Our target is a VTC domain-containing protein from Flavobacteriales, or possibly one domain of it: MDEVKLMKRTDTKFIFPIATLHKILPKLVDKYYVLEIKGKRLNTYRSLYFDTEDFQFYHQHHNGKTNRNKVRFREYIDSGISFLEVKRKNNKGKTIKKRIKVDAIPNSLEGENKLFVDKTMGKSLTLKPQHWNKFSRITFVHKLRKERLTIDVNLRFKDVESNKNNLGEIVIAEVKQAKRNLSSDFIRLIKKERIHPFRISKYCMATAKLYPQLKINNFKRKFLHLDKVLQDAYSAQENIST

And here is the 70-residue minibinder we start from: MSEEELVKEVERVIRILSEFDDDFDEPFIIDIRDENGKLVREIDGLRPFAVVRLRLPDGRVYEAESREPE

The two are predicted to dock like this:
């Protein structure tokens, strides 16, 4: 019996200053369960993203190509488990997401790991590590509705050559719902703060910030908005310290 | 709330996590255990391994863990 077939799902993302999270977070506990993993509600992840030397995956996403790839190793730090993860979206809109468990995050893609990536992508490319990404996540499930909310904080990026970028004052929230038109308690709260949906992946955000020589024309409005959010976050921090 | 109602609520939450996790397309079995480690439910899911704890409003705790099917 197939009770869970082909539900239309929506994914809504928001970006906002950490000070806004402090205002909203106490209001969520009445409506949402907060999940614990290994006894912690705030779970930390670090990822090593791979791309070609000329950043083909970044350009696929930047240019809005229907064929898009992501390749990363991710450590689920609180669980002590690591995976090699591949996400491929083809020109027919199908998404293939596969992963295999690994003992540790390597600095190169070789052997069985390379074979897995090539098979999942359906082609062979020379991939190199490009940057690290680290963040912490709180996971919520709505008590009544079919809704998952994740809140990511402490965002940090560094390339493999030691260049760093810290977006720790920025919060990324994602709401997944069974249907687009369902009301959401989180969306109601965030709308009262005059924060509207904002869509950019952590991979693209980090890549553009770490490698400013790369093309960002299609992201220009998004990066102006990100800079505004960062400025608001720093202003709130200065007021607290005074 | 009866034990059966609590376990159904836990199952509902865990199914939502499994269905909305966009990191897999492989089947898993999810074991749900009470605070004493007793298996109270087994469900099909698409989430690979992680131990997740859910604390209900009355203070009772359930844990969910995924495993590969045999």
């Amino acid at each position: 019996m197939d009770e869970v077939k082909l539900m239309k799902r929506t994914d809504t993302k928001f970006i906002f200053p950490i000070a806004t999270l402090h205002k909203i977070l106490p209001k969520l506990v009445d409506k949402y369960y907060v999940l614990e993993i290994k006894g912690k509600r705030l779970n930390t992840y670090r990822s090593l993203y791979f791309d070609t030397e000329d950043f083909q995956f970044y350009h696929q996403h930047h240019n809005g190509k229907t064929n898009r790839n992501k390749v990363r190793f991710r450590e689920y730090i609180d669980s002590g488990i690591s995976f090699l993860e591949v996400k491929r979206k083809n020109n027919k809109g199908k998404t293939i997401k596969k992963r295999i468990k690994v003992d540790a995050i390597p600095n190169s893609l070789e052997g069985e790991n390379k074979l897995f990536v090539d098979k999942t992508m359906g082609k062979s490319l020379t991939l190199k590590p490009q940057h690290w990404n680290k963040f912490s996540r709180i996971t919520f499930v709505h008590k009544l509705r079919k809704e998952r909310l994740t809140i990511d904080v402490n965002l940090r990026f560094k390339d493999v050559e030691s260049n760093k970028n810290n977006l720790g004052e920025i919060v990324i929230a994602e709401v997944k719902q069974a249907k687009r038109n369902l009301s959401s308690d989180f969306i109601r709260l965030i709308k009262k703060e005059r924060i509207h949906p904002f869509r950019i992946s952590k991979y693209c955000m980090a890549t553009a910030k770490l490698y400013p020589q790369l093309k960002i024309n299609n992201f220009k409005r998004k990066f102006l908005h990100l800079d505004k959010v960062l400025q608001d976050a720093y202003s709130a921090q200065e007021n607290i310290s005074t | 709330m009866s034990e059966e109602e609590l376990v159904k609520e836990v199952e509902r939450v865990i199914r939502i996590l499994s269905e909305f996790d966009d990191d897999f397309d492989e089947p898993f079995i999810i074991d749900i255990r009470d605070e004493n480690g007793k298996l109270v439910r087994e469900i099909d899911g698409l989430r690979p391994f992680a131990v997740v704890r859910l604390r209900l409003p009355d203070g009772r705790v359930y844990e969910a863990e995924s495993r590969e099917p045999e």

The site is mostly strands and loops. The target offers hydrophobic surface at Tyr33, Leu35 and Val141, and nearby a group of basic residues, including Arg9, Lys97, Arg99, Lys146, Arg148 and Lys176. The binder meets it with its first helix, the loop that follows, and the region around its third strand.

All structures here are modeled, and every verdict on binding is a prediction from those models, not a measurement. Each trial makes replacements in the baseline, the best design so far.

## Trial 1: Two loop positions and a strand

We begin with F24Y and F49D in the binder's loops and V52A in its third strand, and predicted binding is reduced. Tyr24 keeps the old phenylalanine's contact with the target's Arg99 and adds Lys97 and Lys98. Asp49 reaches target Tyr76, and Ala52 still touches target Leu35. But binder Arg53 loses its salt bridge to target Glu36, and some packing disappears elsewhere. We cannot single out one replacement, and we keep none.

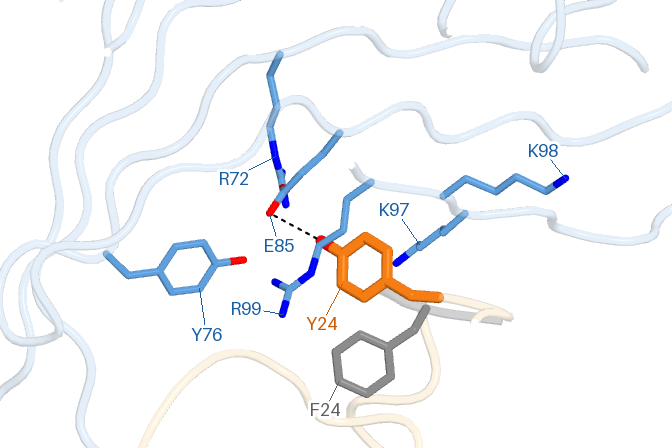
F24Y near target Lys97, Lys98 and Arg99, with the old side chain gray, the new one orange and target residues blue. Each close-up shows one of several predicted models, with close polar atoms joined by dashes; the discussion ignores those that don't recur across predictions.

## Trial 2: Just past the first helix

With D21G, the design is predicted to bind more tightly. The loop residue Asp21 only grazes the target's Lys97 and Arg148, and glycine only grazes Arg148 and Lys176, while binder Leu17 loses its packing on Arg148. These contacts don't explain the gain; perhaps glycine's flexibility eases the turn out of the helix. Gly21 joins the baseline.

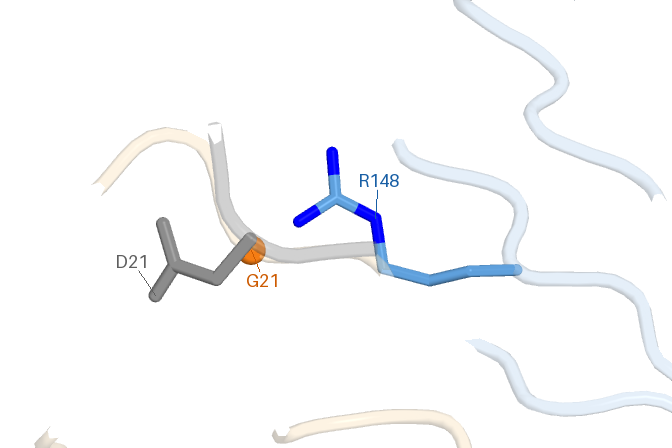
D21G beside the target's Arg148.

## Trial 3: Arginine to lysine

R12K, in the first helix, is predicted to weaken binding. Arginine hydrogen-bonds to the target backbone at His142 and Lys143, whereas lysine holds only Lys143. The charge is the same, so arginine's broader hydrogen-bonding group probably matters. Despite some new contacts elsewhere, Arg12 stays.

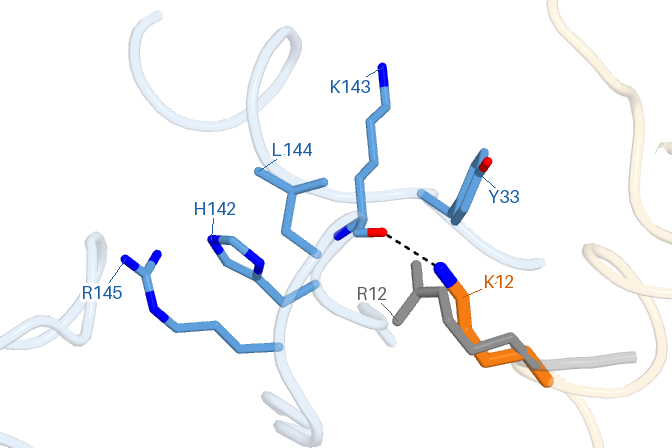
R12K beside the target segment from His142 to Arg145.

## Trial 4: A shorter strand residue

Next comes L54V in the third strand, and the result is a predicted loss. Leucine rests against the target's Tyr33. Valine makes no lasting contact, and binder Leu56 also lets go of that ring. Leucine's shape seems to provide the necessary reach, so we retain it.

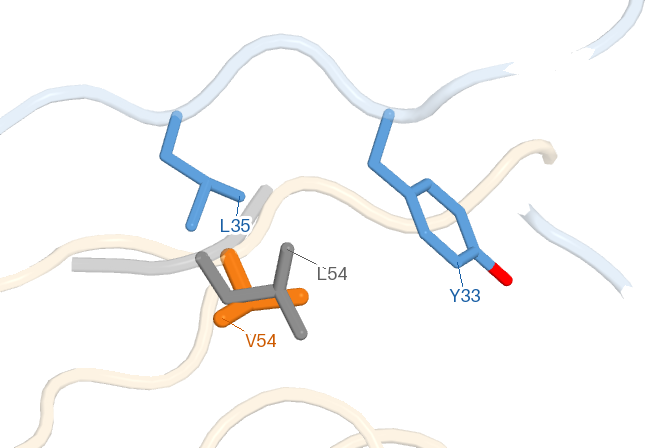
L54V with the target's Tyr33 and Leu35.

## Trial 5: Proline and threonine

Combine F20P, at the end of the first helix, with the loop replacement V51T, and predicted binding falls sharply. The variant cannot be placed reliably on the target. In the baseline, Val51 only brushes target residues 36 to 38, but Phe20 nestles among the target's Arg9, Lys146, Glu147, Arg148, Lys176 and Gln177. Losing that ring is the likelier cause, though this pair cannot prove it. The baseline stands.

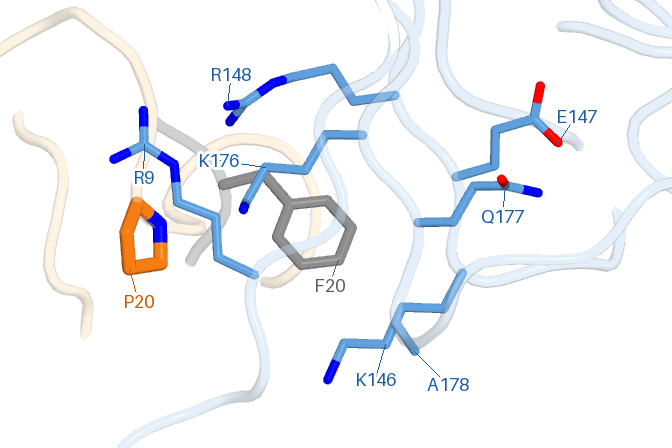
F20P among target residues including Arg9, Lys146, Arg148 and Lys176.

## Trial 6: Bulk and charge in the helix

I16W with F20E gives a large predicted loss, again without a trustworthy pose. Binder Ile16 normally lies against the target's Val141 and Lys146. Tryptophan may crowd that space, while glutamate removes the neighboring aromatic ring. Both are dropped.

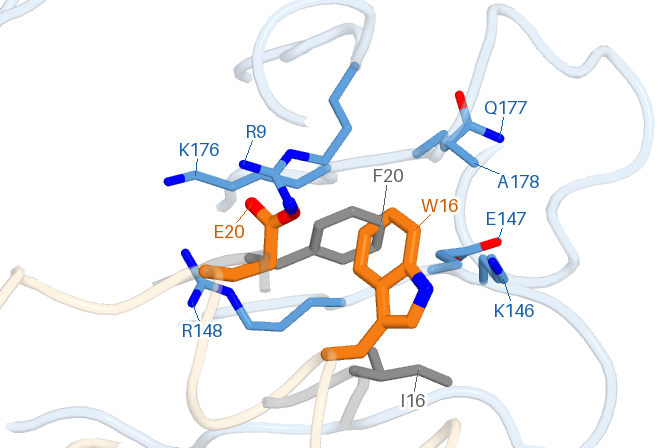
F20E and I16W near the target's Arg9, Lys146, Arg148 and Lys176.

## Trial 7: The same helix positions, plus a loop

Now take I16A, F20Y and A50D. This design is predicted to bind far more weakly, and its placement is uncertain. Alanine would give up much of Ile16's packing, tyrosine adds a hydroxyl to the ring, and aspartate puts charge where Ala50 skims the target's Ile37 and Ser79. Their effects cannot be separated, and none carries forward.

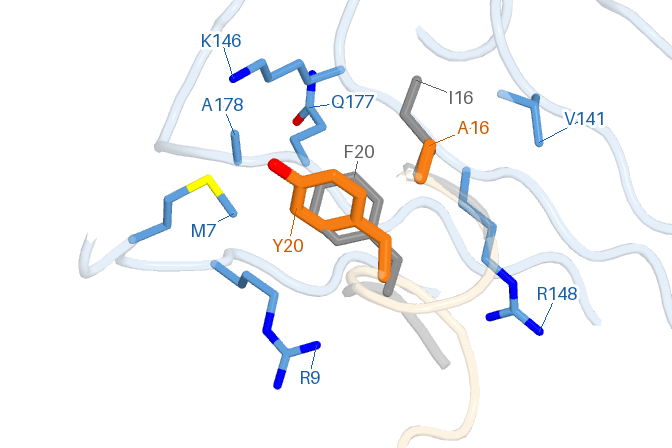
F20Y and I16A near the target's Arg9, Val141, Lys146 and Arg148.

## Trial 8: Helix and strand together

F20Y, this time with L54I and R55I, reduces predicted binding. Tyr20 keeps most of phenylalanine's neighbors and hydrogen-bonds to the backbone of target Ala178, so tyrosine can fit here. Ile55 removes a positive charge near target Arg41. Ile54, however, loses target Tyr33, just as valine did, suggesting that beta-branched side chains suit this position poorly. The baseline is unchanged.

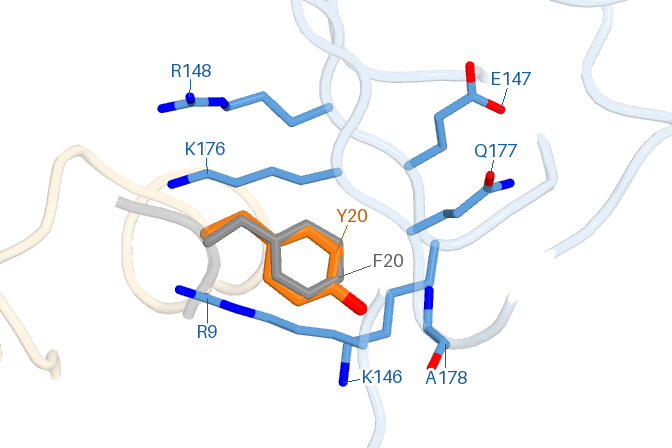
F20Y with the target's Arg9, Lys146, Arg148, Lys176 and Ala178.

## Trial 9: Along the first helix

Predicted binding is greatly reduced by R12W, V13P and E19W together. No dependable pose emerges, so we reason from the baseline. There, Arg12 bonds to the target backbone, Val13 sits against target Tyr33 and Val141, and Glu19 forms a salt bridge with target Lys146. Tryptophans are poor substitutes for those charged groups, and proline may break the helix. We discard all three.

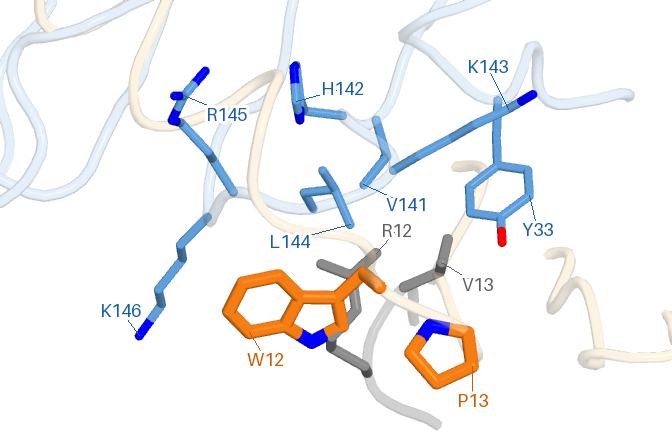
R12W and V13P, laid onto the earlier design's pose, near target Tyr33 and residues Val141 to Lys146.

## Trial 10: Glutamate to methionine

A single helix replacement, E9M, is predicted to weaken binding substantially. Glutamate both packs against the target's Tyr33 and hydrogen-bonds to it; methionine only packs. Binder Leu54 and Leu56 lose Tyr33 too, although binder Arg55 gains a salt bridge with target Glu36. The hydrogen bond may help organize this whole patch, and Glu9 stays.

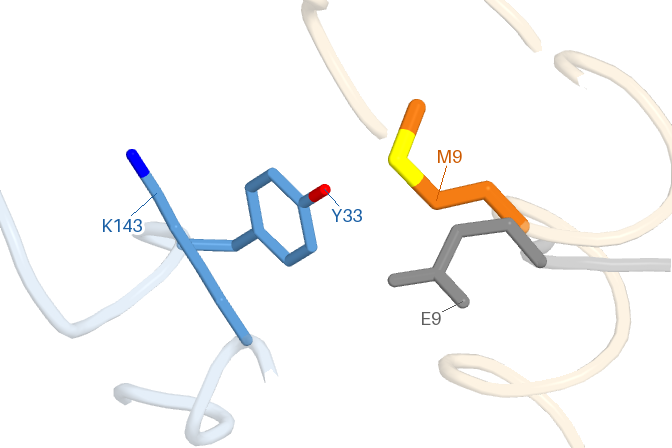
E9M with the target's Tyr33 and Lys143.

## Trial 11: The loop after the third strand

P57D brings a predicted gain. Proline hardly touches the target's Tyr33, whereas aspartate lies against target Lys143 and forms a salt bridge with it. Binder Arg12 also picks up the backbone of target Arg145. Pairing an acid with an available lysine plausibly explains the result, and Asp57 enters the baseline.

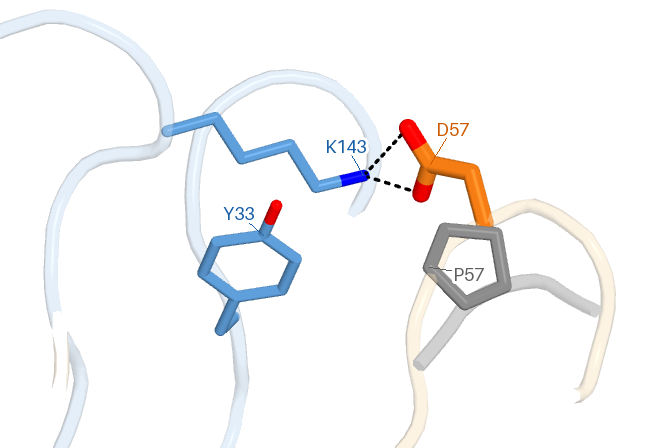
P57D with the target's Tyr33 and Lys143.

## Trial 12: Around the edge of the interface

With N36D and P48W in loops and R55T in the third strand, predicted binding is improved. Binder position 36 has no stable target contact before or after, and position 55 remains marginal. But where Pro48 merely skimmed target Arg99, Trp48 packs against target Ile81 and Phe83. That hydrophobic contact is the likeliest contributor, though it is not tested alone. All three carry forward.

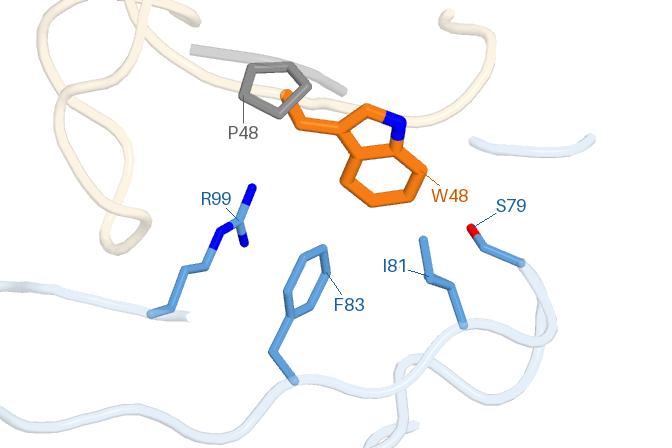
P48W with the target's Ser79, Ile81, Phe83 and Arg99.

## Trial 13: Two acidic residues

The pair E19A and D23L is predicted to bind more weakly. In the helix, Ala19 keeps its backbone hydrogen bond to target Arg9 but loses the salt bridge to target Lys146. In the loop, leucine makes only glancing contact, much like the aspartate before it. The missing salt bridge is the natural suspect, and we keep neither replacement.

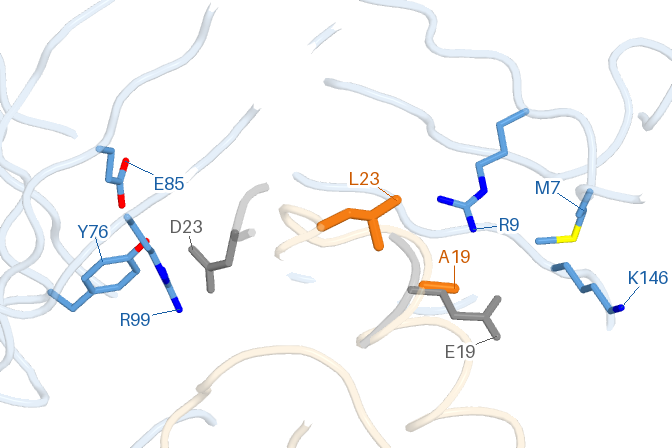
E19A and D23L near the target's Arg9, Glu85, Arg99 and Lys146.

## Trial 14: Smaller loop residues

D23S and E26G together are predicted to strengthen binding. Where Asp23 only brushed target Lys97, serine sits against the target's Glu85, Lys97 and Arg99. Gly26 gives up a salt bridge to Arg99, but binder Asp25 now packs there. Binder Phe24 trades its Arg99 packing for backbone-to-backbone hydrogen bonds with Lys97 and Arg99. The smaller residues may let the loop settle along the target strand, and both join the baseline.

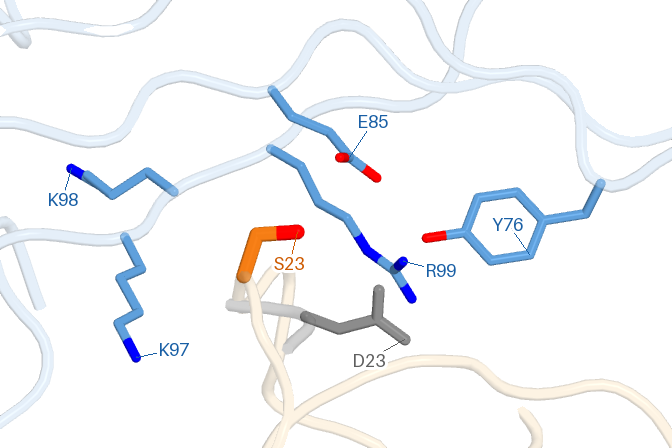
D23S beside the target's Glu85, Lys97, Lys98 and Arg99.

## Trial 15: Glutamate at position 20

F20E on its own yields a predicted loss. Phenylalanine's extensive packing gives way to faint contact with the target's Leu6 and Arg9, and binder Asp22 loses its salt bridges to target Arg137 and Arg148. Despite the basic surroundings, this position appears to need a ring that can lie against the long lysine and arginine side chains. Phe20 stays.

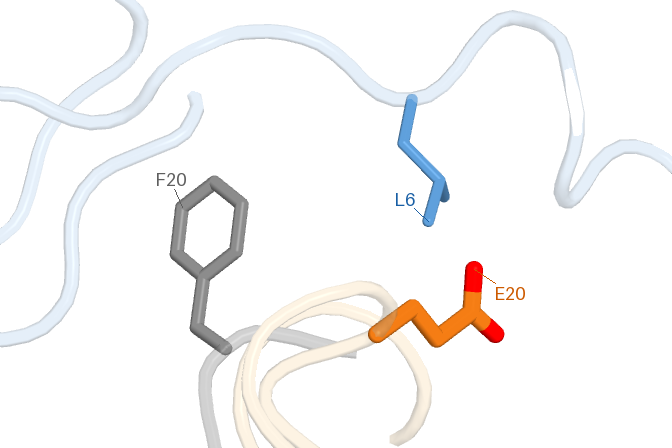
F20E near the target's Leu6, with the old binder laid onto the new pose.

## What this target wants

The best design comes from trial 14 and carries D21G, D23S, E26G, N36D, P48W, R55T and P57D. It is predicted to bind far more tightly than the start, with a confidently modeled interface.

Here is its sequence: MSEEELVKEVERVIRILSEFGDSFDGPFIIDIRDEDGKLVREIDGLRWFAVVRLTLDDGRVYEAESREPE

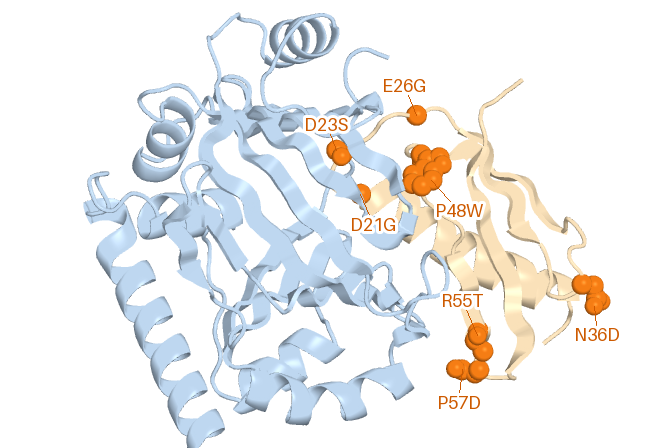
The final complex, with the target pale blue, the binder pale orange and side chains that differ from the start as orange spheres.

So what do the predictions favor? Around the target's Tyr33, they favor a hydrogen-bonding glutamate at binder position 9 and leucine at 54. Along the helix, they favor arginine at 12 for the target backbone and phenylalanine at 20 for packing. Glycine at 21 and an acid at 57, facing target Lys143, each help on their own.

Less certainly, because they were changed in groups, the predictions favor Val13 and Ile16 against target Val141, Glu19 against target Lys146, Trp48 against target Ile81 and Phe83, and small residues at 23 and 26.

They argue against beta-branching at 54, losing the hydrogen bonds at 9 or 12, and probably proline in the helix. And although this site is rich in positive charge, they do not favor trading the ring at 20 for an acid.